Interviewer: One residue stands out on this target surface: a tryptophan on a strand, broad and greasy, with prolines nearby. The target is a macro domain-containing protein from Alphaproteobacteria, and the binder is a small helical protein of 68 residues. Before any numbering, here are both chains.
Target sequence: MPVAYEVHVGRIETLALDAIVNPANARLLPGGGADGAIRRAAGRELDLLLEQAGGLDEGAALVTPGFRLPAPWVVHTVAPIWPTGRPEREKTALLAQCYRSCIEAAANLQLKSIGFPAIGAGAYGWPITRAADIAISSTRDAIARFASLERVVFCCFTENDGAIYRARLSD
Starting binder sequence: MKLLFENFTPEEAKRLKEFLDSVKDNPSVKKILEDQLKLIAKFAKNGKSEEDLQEIKEAFFEALEKLR

Folding the sequences together gives this model.
């Protein structure tokens, strides 16, 4: 059965999927945007647990319970910041690695569904079209290797971003 | 492995052992779960509240029960 790819315009912390992805920072400190919304909805126990992890490398994934979220699992990942002097291909490879690491973690737990925010597109400054291209191509590549997932939801905060993802999914 | 259970009651440890035995042939699942247990153990060692530890453990068990 092929994996269903969906675009949802809304708040990722409300999704009742097996896992949602948190766009964390490398120090795993409370941030804004989707990270802030996820942490507020999960409750303070998530913050307390993440303090013990001591950080997370760019491109890596860290799994935690969802606490008070509708999703029972959260997969935390860290994208590189876009407006830096680092080579573009290095940043691209690291963002692609975020999707691969998250899909691998979900498949290793034999989860059936996962939701992604637009990783990198907020305060980290990625142009949305580049972030969407990487999200979709990297997810498709990772899914080809794993059979457990049945649904992948790209959760965009705005309708404009949602339209960009939908156009790329239909190509 | 034995250190991962030290912050759990005998009943909780039995539940964890039964679950880990059920995934013993899948080292990737086991690794992820062991990483979770390590975080919980670090919290227990550094944590300030038994109530918070209990809530974290309960959330972990609830998430485990959602795996199929």
């Amino acid at each position: 059965m092929p994996v269903a790819y969906e675009v949802h315009v809304g708040r990722i912390e409300t999704l009742a999927l097996d896992a949602i992805v948190n766009p964390a920072n490398a120090r795993l400190l409370p941030g804004g945007g989707a990270d802030g919304a996820i942490r507020r909805a999960a409750g303070r126990e998530l913050d307390l647990l993440l303090e013990q992890a001591g950080g997370l490398d760019e491109g890596a994934a860290l799994v935690t319970p969802g606490f008070r979220l509708p999703a029972p699992w959260v997969v935390h990942t860290v994208a590189p910041i876009w407006p830096t002097g680092r080579p573009e291909r290095e940043k691209t490879a690291l963002l692609a690695q975020c999707y691969r690491s998250c899909i691998e973690a979900a498949a290793n737990l034999q989860l059936k569904s996962i939701g992604f925010p637009a990783i990198g597109a907020g305060a980290y400054g990625w142009p949305i079209t580049r972030a969407a291209d990487i999200a979709i191509s990297s997810t498709r590549d990772a899914i080809a290797r794993f059979a457990s997932l049945e649904r992948v939801v790209f959760c965009c905060f705005t309708e404009n971003d949602g339209a960009i993802y939908r156009a790329r999914l239909s190509d | 492995m034995k250190l991962l259970f030290e912050n759990f009651t005998p009943e909780e440890a039995k539940r964890l052992k039964e679950f880990l035995d059920s995934v013993k042939d899948n080292p990737s699942v086991k690794k992820i779960l062991e990483d979770q247990l390590k975080l919980i153990a670090k919290f227990a060692k550094n944590g300030k509240s038994e109530e918070d530890l209990q809530e974290i453990k309960e959330a972990f068990f609830e998430a485990l029960e959602k795996l199929r």
What meets that tryptophan?

Designer: The target's W73 is covered by the binder's A63 and L64, on helix 4, and by L67, just after it. A63 also makes a hydrogen bond to W73 through its backbone. Helix 4 then runs over the target's P65, P72 and F67 towards its charged pair, R44 and E45. Helix 3 lies alongside, with I32 on V63, A105, N108 and L109 of the target, and L39 and F43 over its L48, L49, Q52 and A53. All of this is modelled: every structure here, and every gain, loss or tie, is a computed estimate and not a measurement.

Interviewer: Start at the charged end. Does E55S on helix 4 show enhanced predicted affinity over the reference, which for now is the starting design?

Designer: E55 packs on the target's E45, an acid beside an acid. The answer is no: predicted affinity is comparable, and the reference stays as it is. S55 still packs on E45. Serine removes the like charge but is also smaller, so a modest relief may be offset by a modest loss of surface.

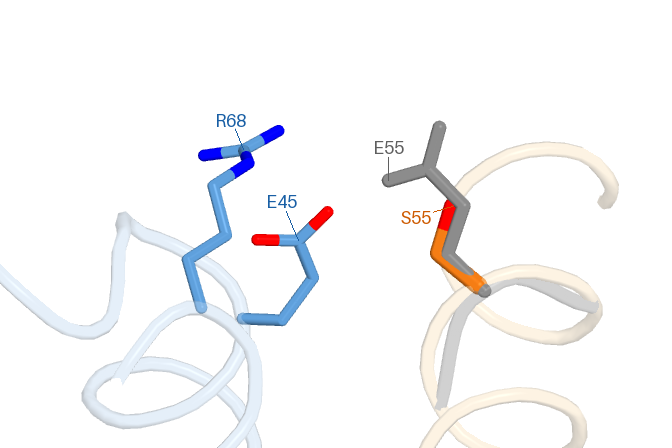
Close-up of E55S beside the target's E45 and R68, with the old side chain in gray, the new one in orange and the target's residues in blue. Each close-up shows one of several predicted models, with close polar atoms joined by dashes; the description keeps to bonds found in a majority of the models.

Interviewer: Now two changes together, S28K on helix 3 and A59G on helix 4. Characterise their effect on predicted binding.

Designer: S28 packs on the target's N108, and A59 packs on its F67. The effect is favourable: binding is predicted to improve, and this candidate becomes the reference. K28 still packs on N108, while G59 only grazes the target's P65 and F67. Elsewhere, the binder's I56 loses its packing on F67, and D52 no longer sits close to the like-charged E45. The pair can't be split, and these contacts don't clearly explain the gain.

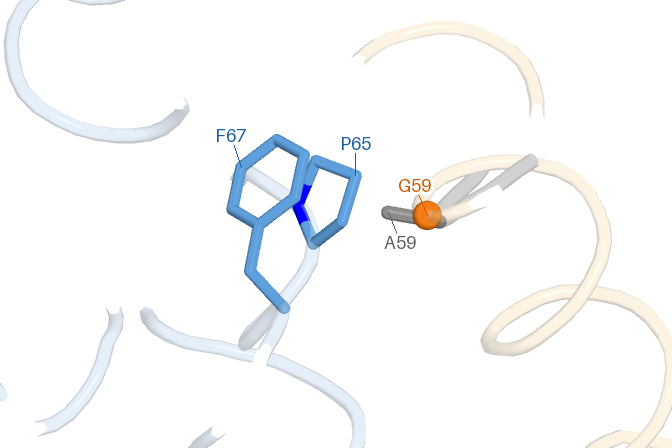
Close-up of A59G, one of the two changes, near the target's P65 and F67.

Interviewer: Next is N26K, in the loop before helix 3. Report the expected binding outcome relative to the reference.

Designer: N26 has little to do at the interface, just brushing the target's Q110. The outcome is likely improved relative to the reference, so N26K is carried forward. K26 now packs on Q110 and hydrogen-bonds to it. The likely reason is reach: lysine is longer than asparagine and still polar, which suits a polar partner. Nearby, the binder's Q36 gives up its hydrogen bond to the backbone of V63 and packs on V63 and T64 instead.

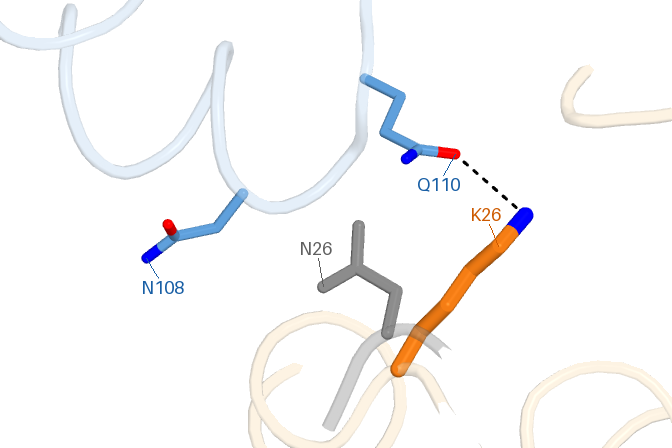
Close-up of N26K near the target's N108 and Q110.

Interviewer: At the far end of helix 4, could K66R weaken the predicted interaction with the target?

Designer: K66 packs on the target's P72. Weakening is unlikely; predicted binding should stay similar, and K66 remains in the reference. R66 packs on the same proline. Both side chains are long and positively charged, so the swap probably offers the target much the same thing.

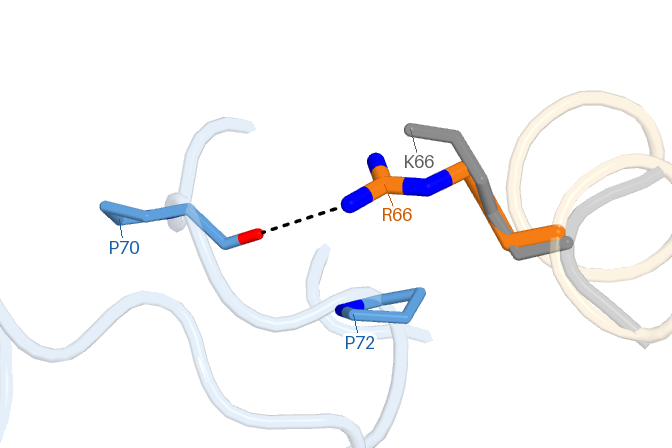
Close-up of K66R near the target's P70 and P72.

Interviewer: I40L looks gentle, one greasy side chain for another on helix 3. I'm still worried it might wreck binding. Should I be?

Designer: I40 makes only slight contact with the target's L49. Yes, binding is predicted to worsen, and the change is dropped. L40 touches L49 just as lightly, though the binder's Q36 loses its packing on T64. The direct contacts don't account for the drop. Leucine branches at a different point from isoleucine, so the cause may be a small shift in how the binder itself packs.

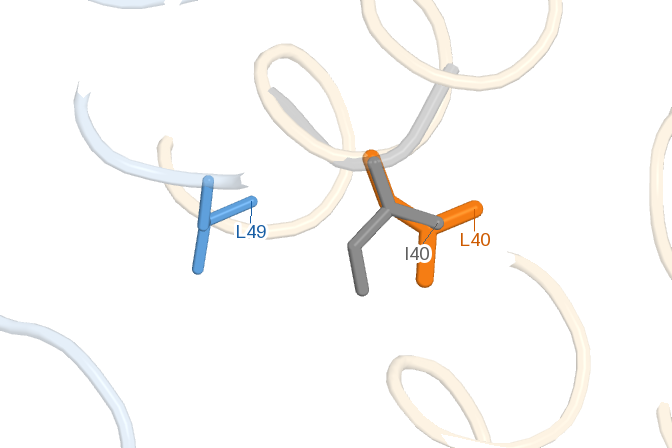
Close-up of I40L near the target's L49.

Interviewer: V29M is also on helix 3. Is it predicted to strengthen or weaken binding to the target?

Designer: V29 packs on the target's L109. The change is predicted to strengthen binding, and M29 joins the reference. M29 keeps L109 and adds packing on Q110. Methionine is longer and more flexible than valine while still hydrophobic, which probably lets it cover more of this edge.

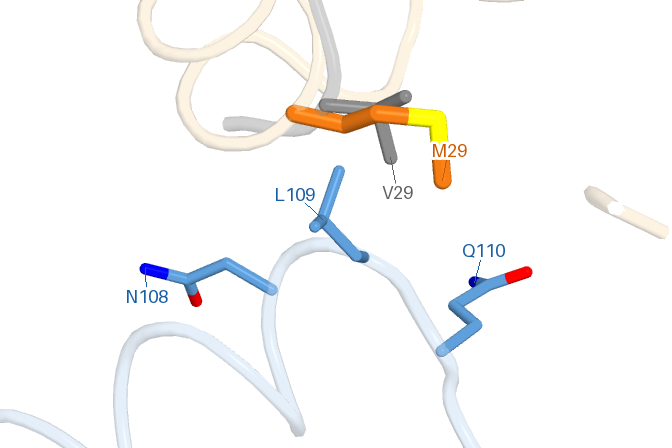
Close-up of V29M near the target's N108, L109 and Q110.

Interviewer: The reference now carries K26, K28, M29 and G59. Against it, does E55S show enhanced predicted affinity this time?

Designer: E55 is still packed on the target's E45, with the two like charges close. No, predicted affinity is again comparable, and E55 stays. S55 packs on E45 as before. Even in the altered background, losing the acid here seems to matter little.

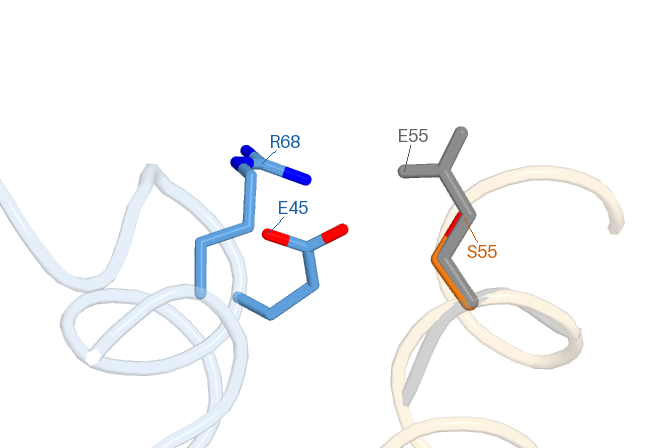
Close-up of E55S in the newer background, near the target's E45 and R68.

Interviewer: One turn earlier on helix 4 is D52. Characterise the effect of D52E on predicted binding.

Designer: D52 forms a salt bridge with the target's R44 and packs on its L48. The effect is neutral: predicted binding is unaltered, and D52 is kept. E52 makes the same salt bridge and the same packing. The acid is retained and only its length changes, which the site appears to accept.

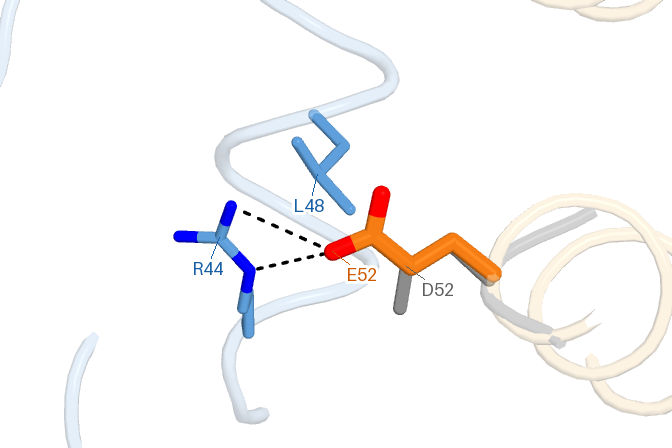
Close-up of D52E near the target's R44 and L48.

Interviewer: Another pair: D21E on helix 2 and L64I on helix 4. What is the expected binding outcome relative to the reference?

Designer: D21 has no steady contact with the target. L64, which packed on the tryptophan in the starting design, now only skims W73. The outcome is likely comparable to the reference, and neither change is adopted. E21 is still clear of the target, while I64 packs on W73. That extra contact brings no visible predicted gain, perhaps because A63 and L67 already cover the tryptophan.

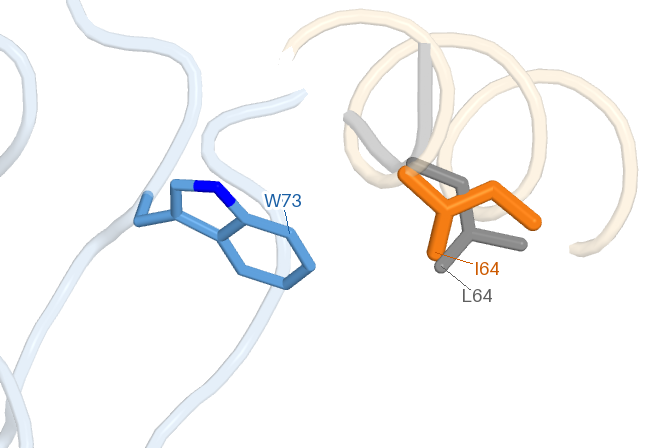
Close-up of L64I, one of the two changes, near the target's W73.

Interviewer: Could F43W, on helix 3, combined with D52E weaken the predicted interaction?

Designer: F43 packs on the target's L48 and Q52, and D52 holds R44 and L48. Yes, the pair likely weakens it, and both changes are set aside. W43 packs on the same two residues, and E52 keeps its salt bridge while adding packing on R44. What disappears is the packing of the binder's Q36 on V63 and T64. D52E alone is predicted to be neutral, so suspicion falls on F43W or on the combination. Tryptophan's extra bulk may push the helix slightly out of place.

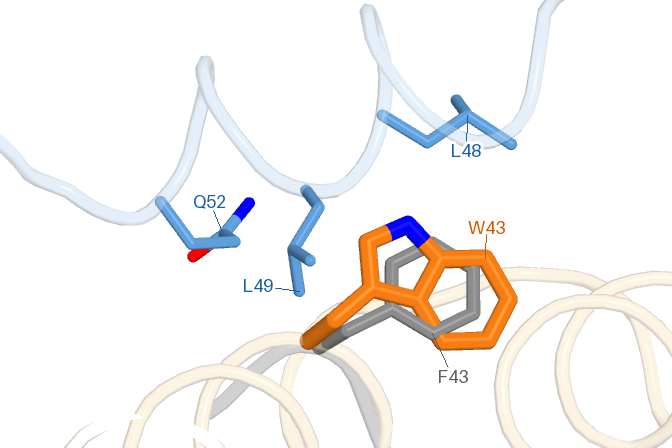
Close-up of F43W, one of the two changes, near the target's L48, L49 and Q52.

Interviewer: D52E with E55S alters both acids on helix 4. I'm worried that might wreck binding. Should I be?

Designer: D52 bridges to the target's R44 and rests on L48; E55 packs on E45. No, the pair seems to leave predicted binding alone, and the reference is unchanged. E52 keeps both of the old contacts, and S55 still packs on E45. That agrees with each change tested singly: an acid remains opposite R44, and position 55 is undemanding.

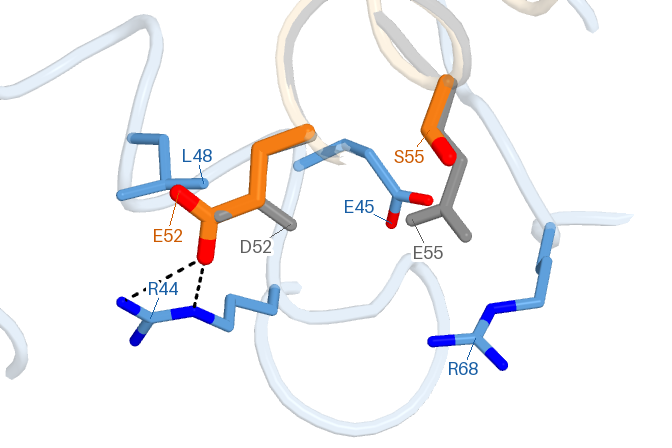
Close-up of D52E and E55S together, near the target's R44, E45, L48 and R68.

Interviewer: K2E reverses a charge on helix 1. Is it predicted to strengthen or weaken binding to the target?

Designer: K2 has no steady contact with the target. Neither: predicted binding stays about the same, and K2 is retained. E2 makes no steady contact either. At a position this remote, even a reversed charge probably has little influence on the interface.

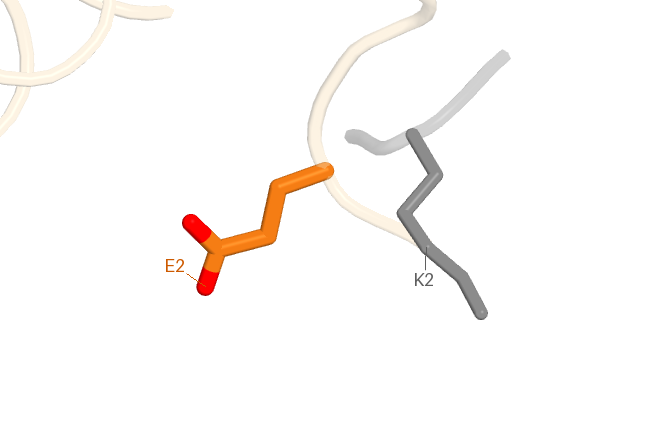
Close-up of K2E, with the old binder laid onto the new pose and no target residue close enough to draw.

Interviewer: Back to position 52, this time removing the charge. Does D52N show enhanced predicted affinity over the reference?

Designer: D52 still has its salt bridge with the target's R44 and its packing on L48. No, predicted affinity is comparable, and D52 stays. N52 loses the salt bridge but keeps L48, and the binder's I56 gains packing on F67. The salt bridge therefore looks less valuable than it appears, perhaps because an exposed charge pair gives back much of what it earns by leaving water.

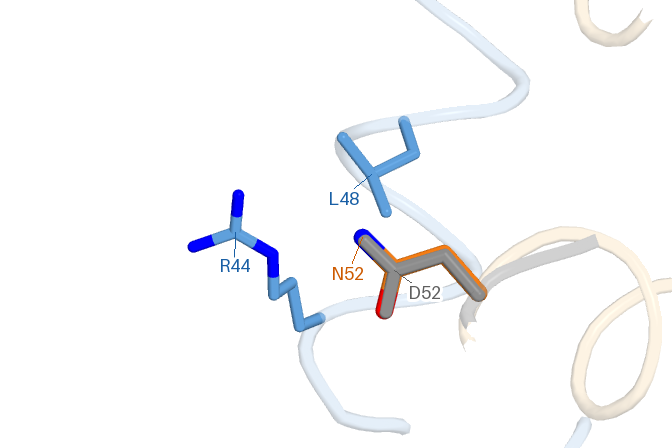
Close-up of D52N near the target's R44 and L48.

Interviewer: Now Q36Y on helix 3 together with I56G on helix 4. Characterise the effect on predicted binding.

Designer: Q36 packs on the target's V63 and T64, and I56 packs on E45. The effect is strongly unfavourable: predicted binding suffers badly, and both changes are rejected. Y36 leaves V63 for L49, T64 and P65. G56 does little more than graze F67. The binder's F43 gains L49 and its N46 packs on Q52, yet that doesn't rescue the candidate. The two changes can't be separated, but glycine removes a hydrophobic side chain and tends to loosen a helix, while tyrosine forces a bulky ring into glutamine's place.

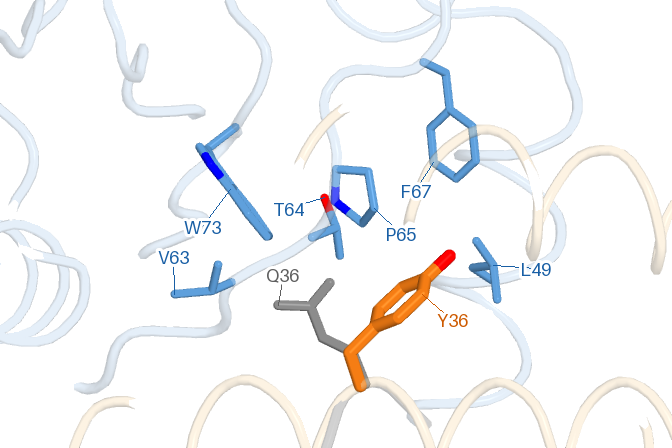
Close-up of Q36Y, one of the two changes, near the target's L49, V63, T64, P65, F67 and W73.

Interviewer: K28D with E55A puts an acid where the reference has a lysine. What is the expected binding outcome relative to the reference?

Designer: In the current model K28 makes a salt bridge with the target's E104 and packs on N108, while E55 packs on E45. The outcome is likely comparable to the reference, which keeps both residues. D28 loses the salt bridge but still packs on N108, and A55 still packs on E45. The contacts alone would suggest a loss from K28D. Either that bridge counts for little or E55A compensates, and the pair can't say which.

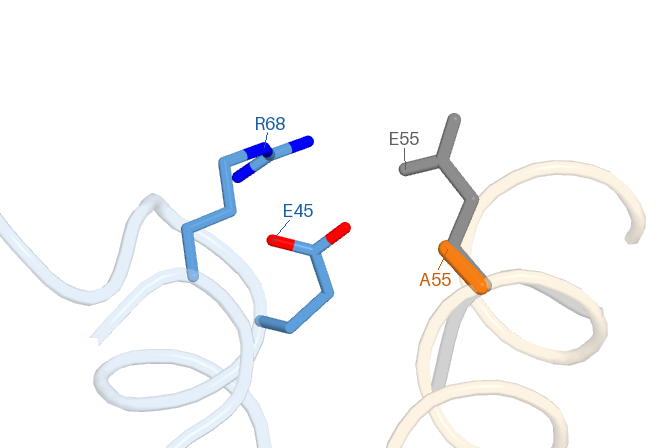
Close-up of E55A, one of the two changes, near the target's E45 and R68.

Interviewer: Could I32V on helix 3, paired with E55Y on helix 4, weaken the predicted interaction?

Designer: I32 packs on the target's V63, A105 and L109, and E55 on its E45. Weakening is unlikely; predicted binding should stay similar, and neither change is taken up. V32 keeps V63 and L109 but loses A105, as might be expected of a smaller side chain. Y55 packs on E45. M29 also gains a backbone-to-backbone hydrogen bond with the target's N108, and Q36 packs on W73, so small losses and gains may cancel.

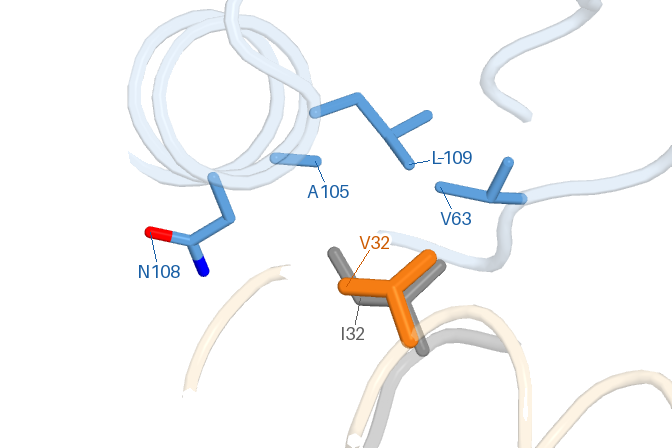
Close-up of I32V, one of the two changes, near the target's V63, A105, N108 and L109.

Interviewer: I40L returns, now with N46F, also on helix 3. I'm worried this might wreck binding. Should I be?

Designer: I40 brushes the target's L49, and N46 hydrogen-bonds to Q52. Yes, binding is predicted to worsen, and the reference stands. L40 still only brushes L49, and F46 barely meets Q52, with the hydrogen bond gone. Q36 loses T64, though I56 gains F67. I40L alone is already predicted to be harmful, so N46F's own share is unresolved. A phenylalanine can't replace the side-chain hydrogen bond, which may add to the harm.

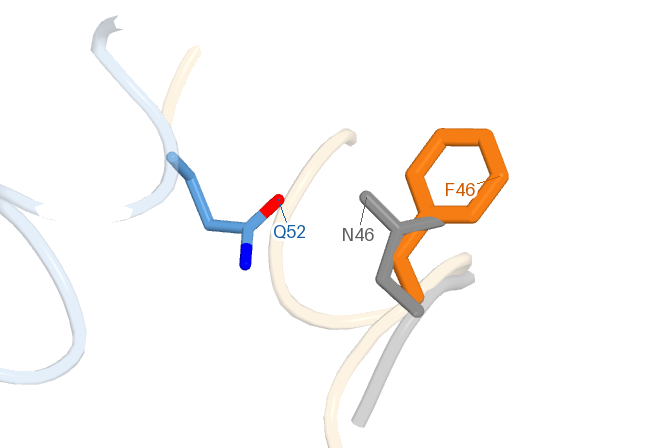
Close-up of N46F, one of the two changes, near the target's Q52.

Interviewer: And K26Q in the loop with K42G on helix 3: predicted to strengthen or weaken binding to the target?

Designer: K26 packs on and hydrogen-bonds to the target's Q110. K42 packs on Q52 and hydrogen-bonds to its backbone. Neither: predicted binding stays about the same, and both lysines remain. Q26 keeps the hydrogen bond but not the packing, and G42 hardly touches Q52. L39 loses L49, F43 loses Q52 and Q36 loses T64, while I56 gains L49. So many lost contacts without a predicted penalty are hard to explain. At position 26, glutamine's polar side chain may preserve what matters most.

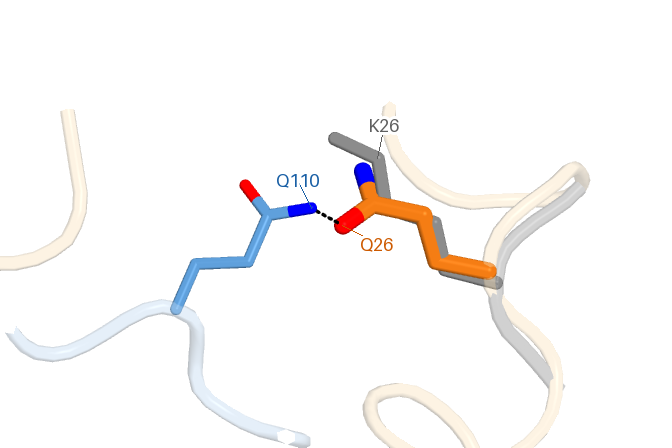
Close-up of K26Q, one of the two changes, near the target's Q110.

Interviewer: Which design comes out best overall?

Designer: The one carrying N26K, S28K, V29M and A59G, predicted to be far better than the starting design.
Final binder sequence: MKLLFENFTPEEAKRLKEFLDSVKDKPKMKKILEDQLKLIAKFAKNGKSEEDLQEIKEGFFEALEKLR

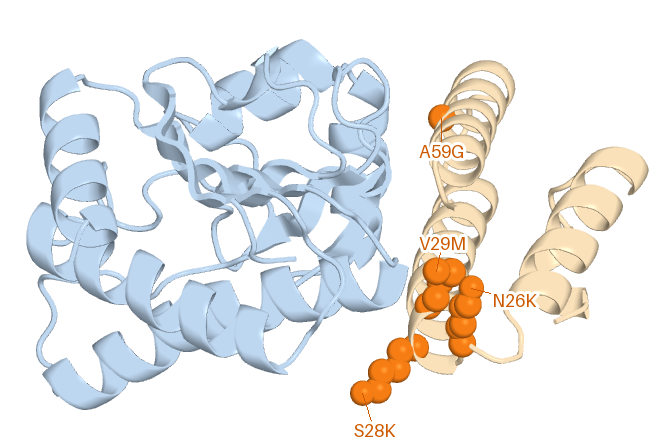
The whole final complex, with the target in pale blue, the binder in pale orange and the side chains that differ from the start as orange spheres.

Interviewer: So what does this target want from a binder?

Designer: The predictions favor a greasy centre with polar reach at the edge. Around the target's W73, P65 and P72, small and hydrophobic side chains at 63, 60 and 67 carry the contact; position 64 accepts leucine or isoleucine. On helix 3, I32, L39 and F43 cover the hydrophobic patch. Valine at 32 looks tolerable, though it was tried only alongside E55Y, and tryptophan at 43 is best avoided, with some doubt because it came with D52E.

By the target's L109 and Q110, a long, flexible hydrophobic residue suits position 29, and a long polar one suits 26. Lysine at 28 arrived with a gain shared with A59G, so its own worth is unproven.

Position 55 is forgiving: serine is neutral alone, and alanine and tyrosine are neutral in pairs. Position 52 accepts aspartate, glutamate or asparagine, so a salt bridge to R44 isn't essential. Arginine does as well as lysine at 66.

Keep isoleucine at 40, even though it barely meets the target. Avoid combining tyrosine at 36 with glycine at 56, and be wary of giving up the hydrogen bond from N46 to Q52. Above all, a contact gained or lost in the model isn't a verdict: several changes here redraw the contacts and leave predicted binding where it was.